# Side-chain replacements in a nanobody against a Shimazuella EthD domain-containing protein

An arginine projecting from a helix is the most distinctive residue of this site on the Shimazuella EthD domain-containing protein, offering both a charged tip and a long aliphatic stem. The rest of the site combines helices and strands.

Target sequence: MMKLEALFTVTTDKDTFKHHIHHQILPYVYKMPYIDKIELTPFFDTPNDIQEQFLEKPIHYQLALYMKEEDVRSAFASESGQELAAYLRSLGDFMTTAAGDTKVFYRWDLEQLKG

The binder is a 117-residue nanobody with this starting sequence: QVQLVESGGGLVQPGGSLRLSCAASRSMDRYIQMGWYRQAPGKERESVASHLIFGLTLYADSVKGRFTISRDNAKNTVYLQMNSLKPEDTAVYYCTTIPYRDFEDSWGQGTQVTVSS

In silico complex, binder last:
């Protein structure tokens, strides 16, 4: 399962950026085909003195899209996927992205011992 | 609407390297997602490498670890670095925008890569 992750690092106040998330980004995401799961994590505020010691930029939101690897090209070829891609491009330095092959382990998976 | 011109193909021995270039006629910011496809004689066109949003690069299993896609928006150019080339990599290589409305109009003419001893 591919995880496409964006961390939103902003120079504006977080309420303004919350508006962008809910009114600009999420509507495009909801229209995209092939998305199996969406995560949105609004982070707590980090005090400025801690922020400057440990983080280059404040991180306010995490968005993750989950889909099968074979579906990624088709999802972003869709009209809504292209609109999302264009909008995220316009955000410039407000966003850091990564992609990976996520694996999830639950406690019961470790307790199921069959030969 | 956008013209794509591939270059850098040629004849190379197995184990050799080539770097393909794809020059676009206009700014590639509108075409955020770009890719390389190839077609060998008698086979269907297949995806080789894609440069997508979120910094995601996707590769066909047959080229993983050997090929690297990259992009220089200032030069309106996408590259495919091909290392450790094999005879089965012989094909015409096409640069394309990832399909959006006019994907067929956004293909280049292709560049031939031949890997032969």
């Amino acid at each position: 399962m591919m995880k496409l992750e964006a961390l939103f690092t902003v120079t504006t106040d977080k309420d303004t950026f919350k508006h962008h998330i809910h009114h600009q980004i999420l509507p495009y995401v909801y229209k995209m085909p092939y998305i199996d799961k969406i995560e949105l994590t609004p982070f707590f505020d980090t005090p400025n003195d801690i922020q400057e010691q440990f983080l280059e930029k404040p991180i306010h939101y995490q968005l993750a899209l989950y889909m099968k690897e074979e579906d990624v090209r088709s999802a972003f070829a869709s009209e809504s996927g292209q609109e999302l891609a264009a909008y995220l491009r316009s955000l410039g330095d407000f966003m850091t992205t990564a992609a990976g092959d996520t694996k999830v382990f639950y406690r019961w998976d470790l307790e199921q011992l069959k030969g | 609407q956008v013209q794509l011109v591939e270059s850098g193909g040629g004849l190379v021995q197995p184990g050799g390297s080539l770097r393909l270039s794809c020059a676009a006629s206009r700014s590639m910011d509108r075409y955020i997602q770009m890719g390389w496809y190839r077609q060998a004689p008698g086979k269907e066109r297949e995806s080789v490498a894609s440069h997508l949003i979120f910094g995601l690069t996707l590769y066909a299993d047959s080229v993983k670890g050997r090929f690297t896609i990259s992009r220089d928006n200032a030069k309106n150019t996408v590259y495919l670095q091909m290392n450790s080339l094999k005879p089965e990599d012989t094909a015409v290589y096409y640069c394309t925008t990832i399909p959006y409305r006019d994907f067929e109009d956004s293909w280049g003419q292709g560049t031939q890569v031949t890997v032969s001893s």

All structures and outcomes here come from prediction rather than measurement. Numbering is sequential along each chain and follows no antibody scheme. Each step alters the baseline, the best binder so far, and is judged against it.

## Step 1: I53S

Binder I53 lies in CDR2, and its contacts are unknown because the starting design cannot be placed reliably. With I53S, the target is predicted to find the binder a looser partner. The variant's placement is also uncertain, so no contact explains the loss.

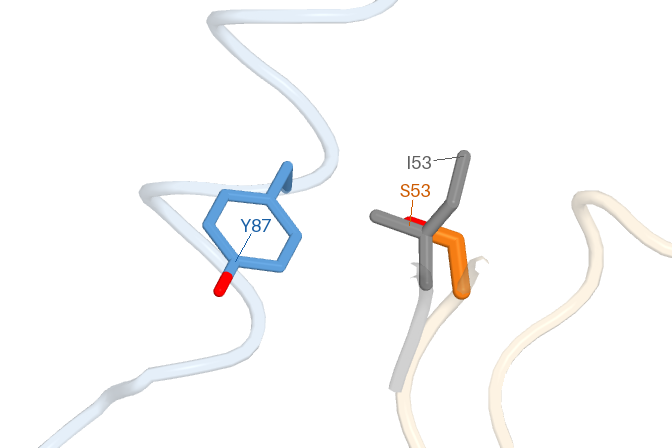
I53S near target Y87, with the old binder laid onto the new pose (old side chain gray, new one orange, target residues blue). Each close-up shows one of several predicted models, with close polar atoms joined by dashes; the text counts only contacts that most of the models share.

## Step 2: S50W

S50W puts a bulky ring in place of a small CDR2 hydroxyl group with no known partner. The binder with S50W underperforms the baseline in the prediction. Crowding is possible, but there is no dependable structure to show it.

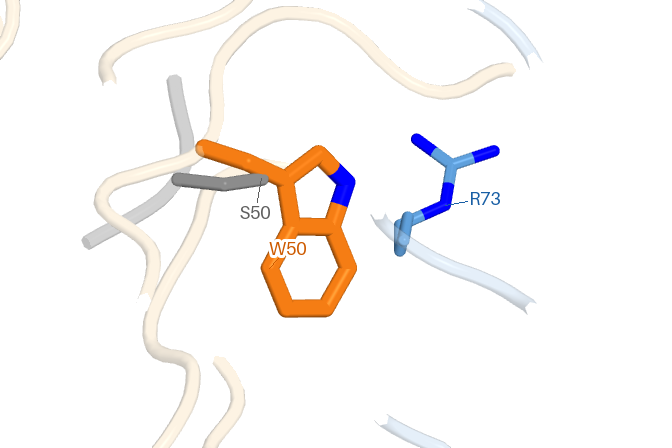
S50W with target R73.

## Step 3: Y100L

Binder Y100, in CDR3, also has no assignable contacts. Following Y100L, predicted binding is essentially unaltered. The binding mode remains unresolved, and tyrosine stays.

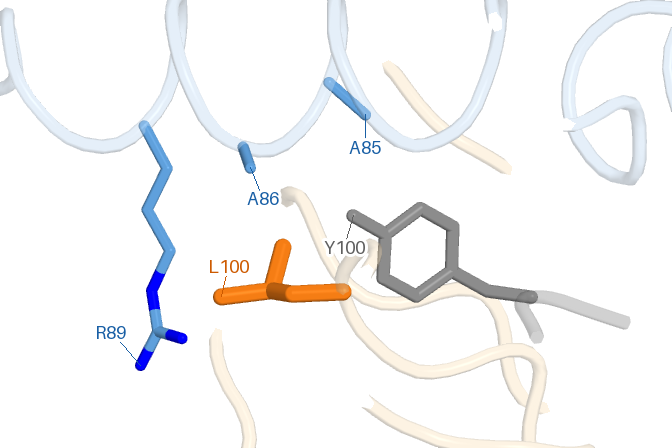
Y100L with target A85, A86 and R89, the old binder laid onto the new pose.

## Step 4: Y100R

The same tyrosine now gives way to a positive charge. Carrying Y100R, the binder is impaired in computed binding. Since leucine is tolerated, arginine's charge or length may matter more than the missing ring, though no reliable model confirms this.

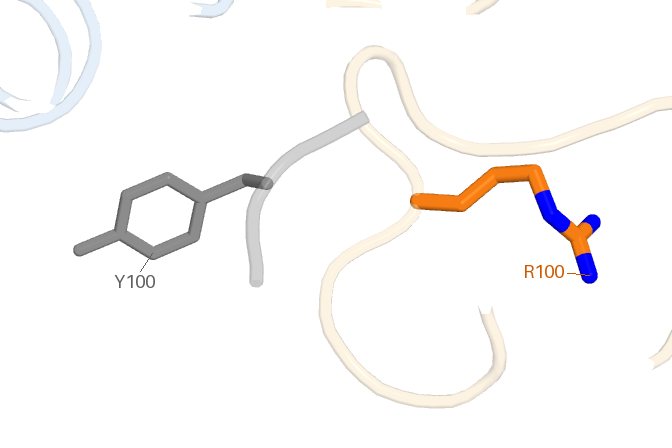
Y100R, the old binder laid onto the new pose, with no target residue close enough to draw.

## Step 5: Q33V + P99E

This pair shortens binder Q33 in CDR1 and exchanges the rigid P99 of CDR3 for an acid; neither has known contacts. Predicted binding gets worse. The complex is still poorly defined, and the two effects cannot be separated.

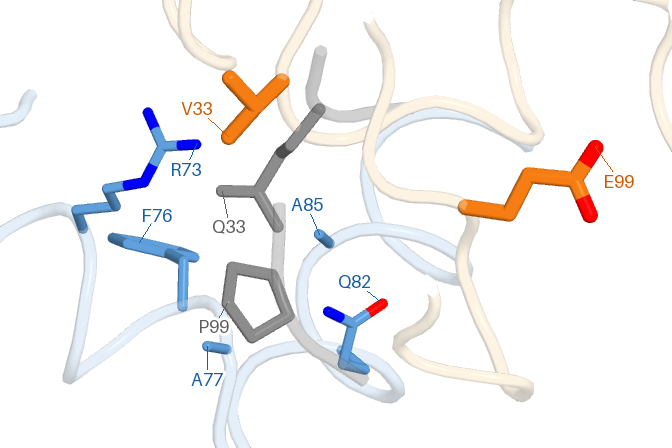
Q33V + P99E with target R73, F76, A77, Q82 and A85.

## Step 6: L52Y

Binder L52 is an aliphatic CDR2 residue whose partners are undetermined. With L52Y, the target is expected to find the binder a far tighter partner. A credible binding mode emerges, with Y52 resting against target V72 and R73. The broad ring probably covers the valine and the arginine stem better than leucine can. L52Y enters the baseline.

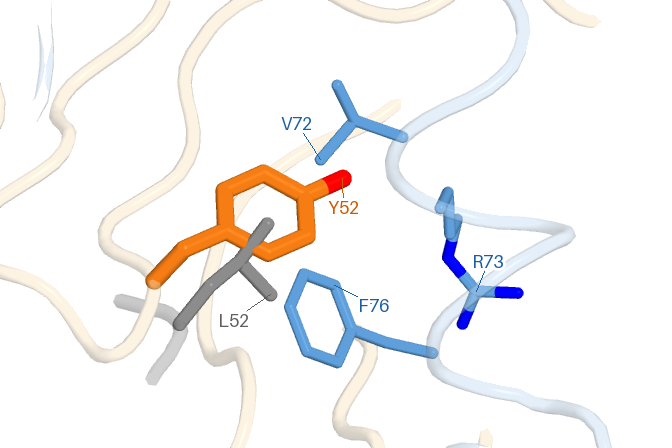
L52Y with target V72, R73 and F76.

## Step 7: F103E

Binder F103, in CDR3, only grazes target Q82. The binder with F103E is predicted to underperform the baseline. E103 finds no lasting partner. The backbones of binder R30 and P99 gain hydrogen bonds to target R89 and Q82, respectively, but binder Y37 and T96 lose target R73, and binder I98 leaves Q82. The acid may shift the loop unfavorably.

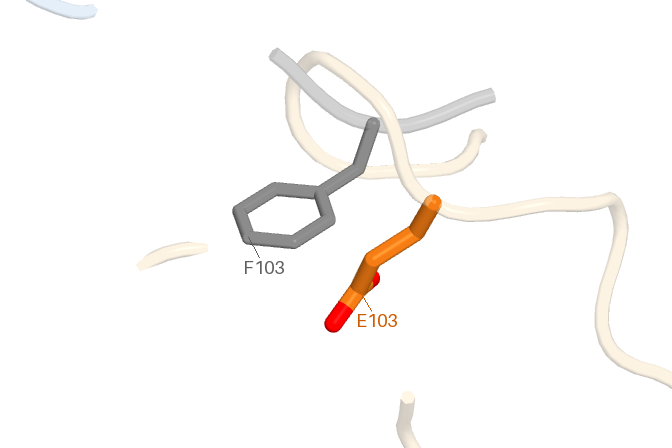
F103E, with no target residue close enough to draw.

## Step 8: I98V

Binder I98, in CDR3, nestles among target R73, F76, A77 and Q82. Following I98V, modelled binding is greatly reduced, and the binder can no longer be placed with confidence. Valine is just one carbon smaller, which suggests that this hydrophobic spot needs to be filled closely.

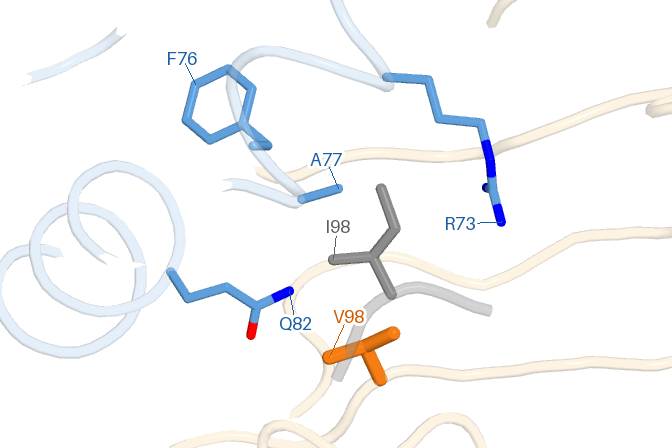
I98V with target R73, F76, A77 and Q82.

## Step 9: Q33V

Binder Q33 lightly contacts target R73 and is now replaced alone. Carrying Q33V, the binder is improved in predicted binding. V33 also only brushes R73, but binder Y52 gains a hydrogen bond to the R73 backbone and packing against target F76. Binder I53 moves from F76 to target R89, while binder Y37 and F54 lose target R73 and L4, respectively.

The smaller side chain may let Y52 settle, so the loss in step 5 could reflect either P99E or the absence of Y52. Q33V is carried forward.

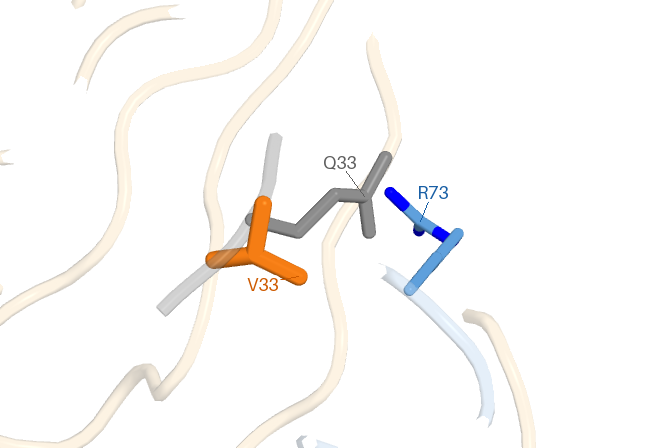
Q33V with target R73.

## Step 10: I53S + F103K

In this baseline, binder I53 lies against target A85 and R89, and binder F103 against target S78 and E79. With I53S + F103K, computed binding gets better, and both are kept.

S53 only skims A85 and R89, as K103 does target A77. Binder S50 gains a hydrogen bond to target R73, although binder I32 and Y100 lose some packing and binder R71 nears the like charge of target R89. Lysine may suit the acidic surroundings of E79, consistent with the result for glutamate, but neither replacement is tested alone on this baseline.

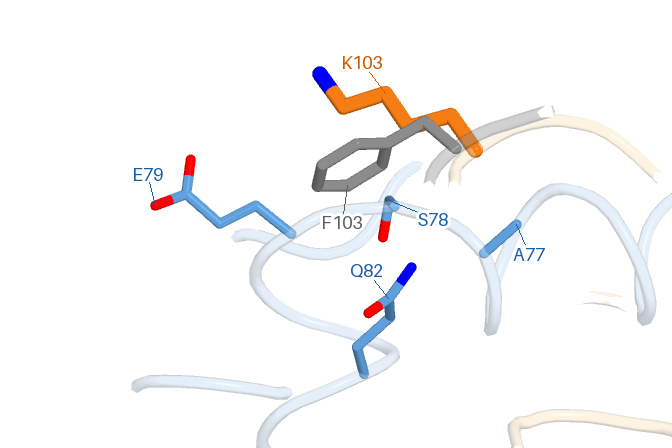
F103K with target A77, S78, E79 and Q82.

## Step 11: R101G

Binder R101, in CDR3, makes a backbone hydrogen bond to target Q82. With R101G, the target is predicted to find an essentially unchanged partner. Glycine keeps that bond. The repulsion between binder R71 and target R89 disappears, but so does the hydrogen bond from binder Y100 to target E83, and these effects may cancel. R101 stays.

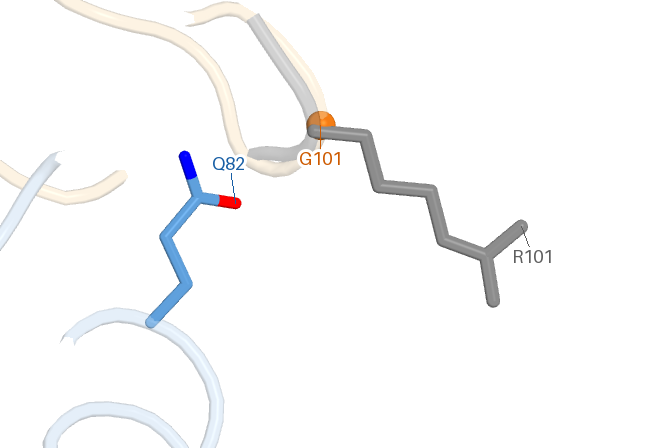
R101G with target Q82.

## Step 12: T96W

Binder T96, in CDR3, hydrogen-bonds to target R73. The binder with T96W underperforms the baseline in the model. W96 leans on R73 instead, and binder Y100 gains contact with target A86, but R73 loses its hydrogen bond to binder S50 and its packing with V33 and Y52. The large ring appears to displace several better-fitted partners.

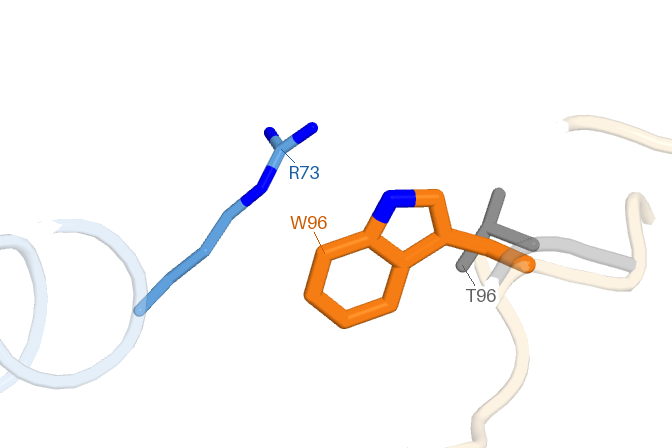
T96W with target R73.

## Step 13: R30W + F54Y

Binder R30, in CDR1, just reaches target R89, while binder F54, in CDR2, sits among target F76, A85, L88, R89 and T97. Following R30W + F54Y, predicted binding is sharply reduced, and no trustworthy placement remains. A hydroxyl may be costly in that largely nonpolar pocket, but the tryptophan could also be responsible.

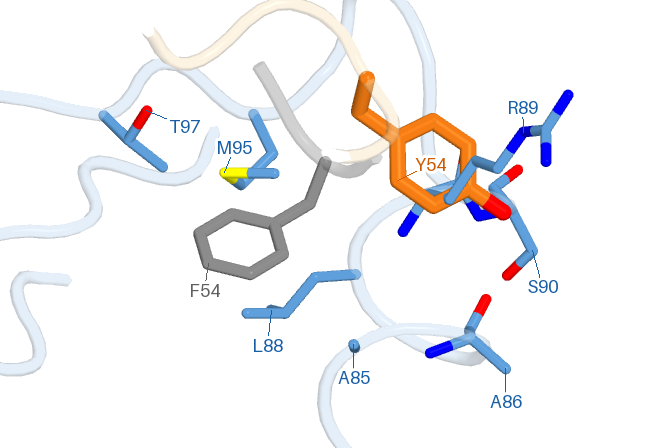
F54Y with target A85, A86, L88, R89, S90, M95 and T97, the variant laid onto the earlier design's pose.

## Step 14: D102E

Binder D102, in CDR3, forms a backbone hydrogen bond to target Q82. Carrying D102E, the binder is about unchanged in expected binding. E102 keeps both the bond and the charge, so the extra length probably matters little. D102 is retained.

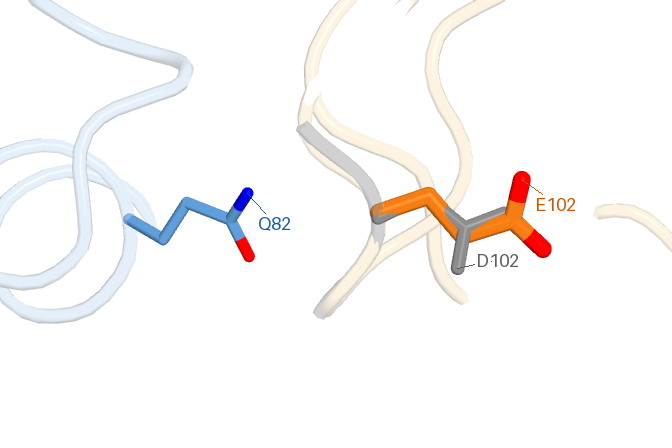
D102E with target Q82.

## Step 15: F54L

F54L removes the binder's aromatic ring from the pocket between target F76, A85, L88, R89 and T97. Predicted binding gets much worse. L54 still meets A85, L88 and R89 and makes a backbone hydrogen bond to T97, but no longer packs against F76 or T97. Binder L56 and Y100 lose their hydrogen bonds to target T97 and E83, and binder I98 leaves target R73, although Y100 gains target A86. Leucine seems too small to span the pocket.

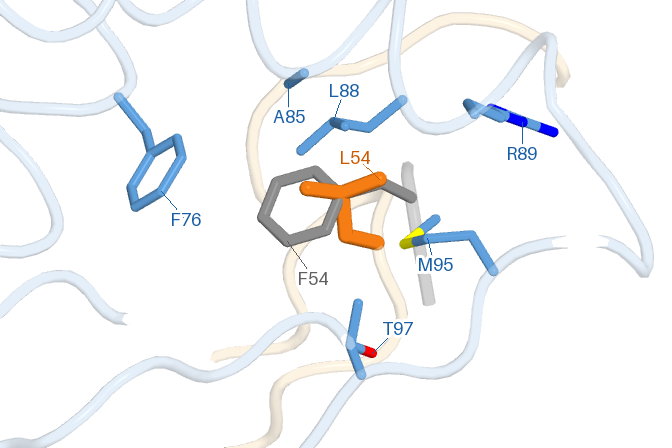
F54L with target F76, A85, L88, R89, M95 and T97.

## Step 16: S53L + D102E

Binder S53 has marginal contact with target A85 and R89, and the backbone of binder D102 bonds to target Q82. With S53L + D102E, the target is predicted to find a looser partner. L53 presses on R89 and E102 keeps its bond, but binder S50 loses target R73 and binder F54 loses target T97. Because D102E alone is neutral, S53L is the likely cause, perhaps by displacing CDR2.

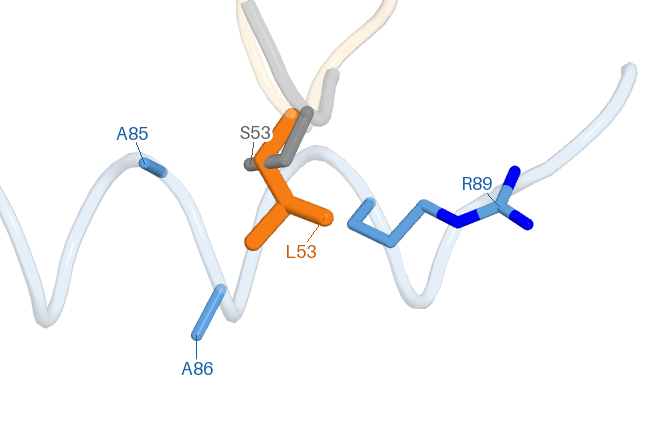
S53L with target A85, A86 and R89.

## The final design and what the target wants

The best design comes from step 10 and carries Q33V + L52Y + I53S + F103K. It is predicted to bind far better than the start, with moderate confidence in the modelled interface.

Final sequence: QVQLVESGGGLVQPGGSLRLSCAASRSMDRYIVMGWYRQAPGKERESVASHYSFGLTLYADSVKGRFTISRDNAKNTVYLQMNSLKPEDTAVYYCTTIPYRDKEDSWGQGTQVTVSS

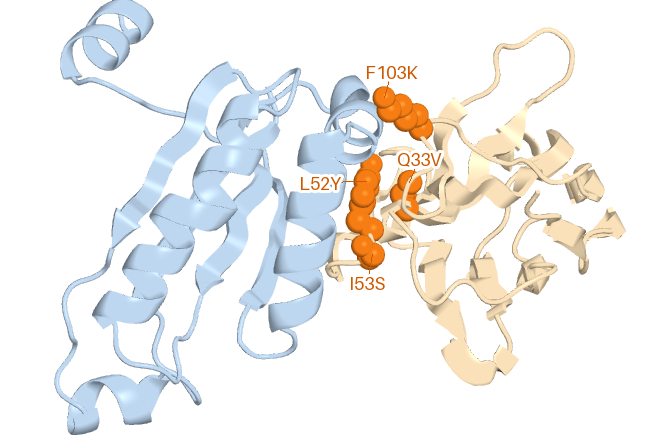
The final complex, with the target pale blue, the binder pale orange and side chains that differ from the start as orange spheres.

The predictions favor a binder that surrounds target R73. Binder Y52, I98, V33 and framework Y37 supply packing, S50 and T96 supply hydrogen bonds, and D105 adds a salt bridge. Tyrosine is preferred to leucine at 52, and isoleucine to valine at 98.

The other anchor is a phenylalanine at binder position 54, reaching from target F76 to T97. Nearby, binder L56 covers target L4, A98 and A99, and binder L58 covers target M2 and V72. Binder Y100 hydrogen-bonds to target E83, while binder positions 101 and 102 hold target Q82 through the backbone and tolerate the single replacements tried.

Once Y52 and V33 are present, the predictions favor serine at binder position 53 together with lysine at 103. They disfavor tryptophan at 50 or 96, smaller side chains at 54 or 98, glutamate at 103 and, at least in the starting design, arginine at 100.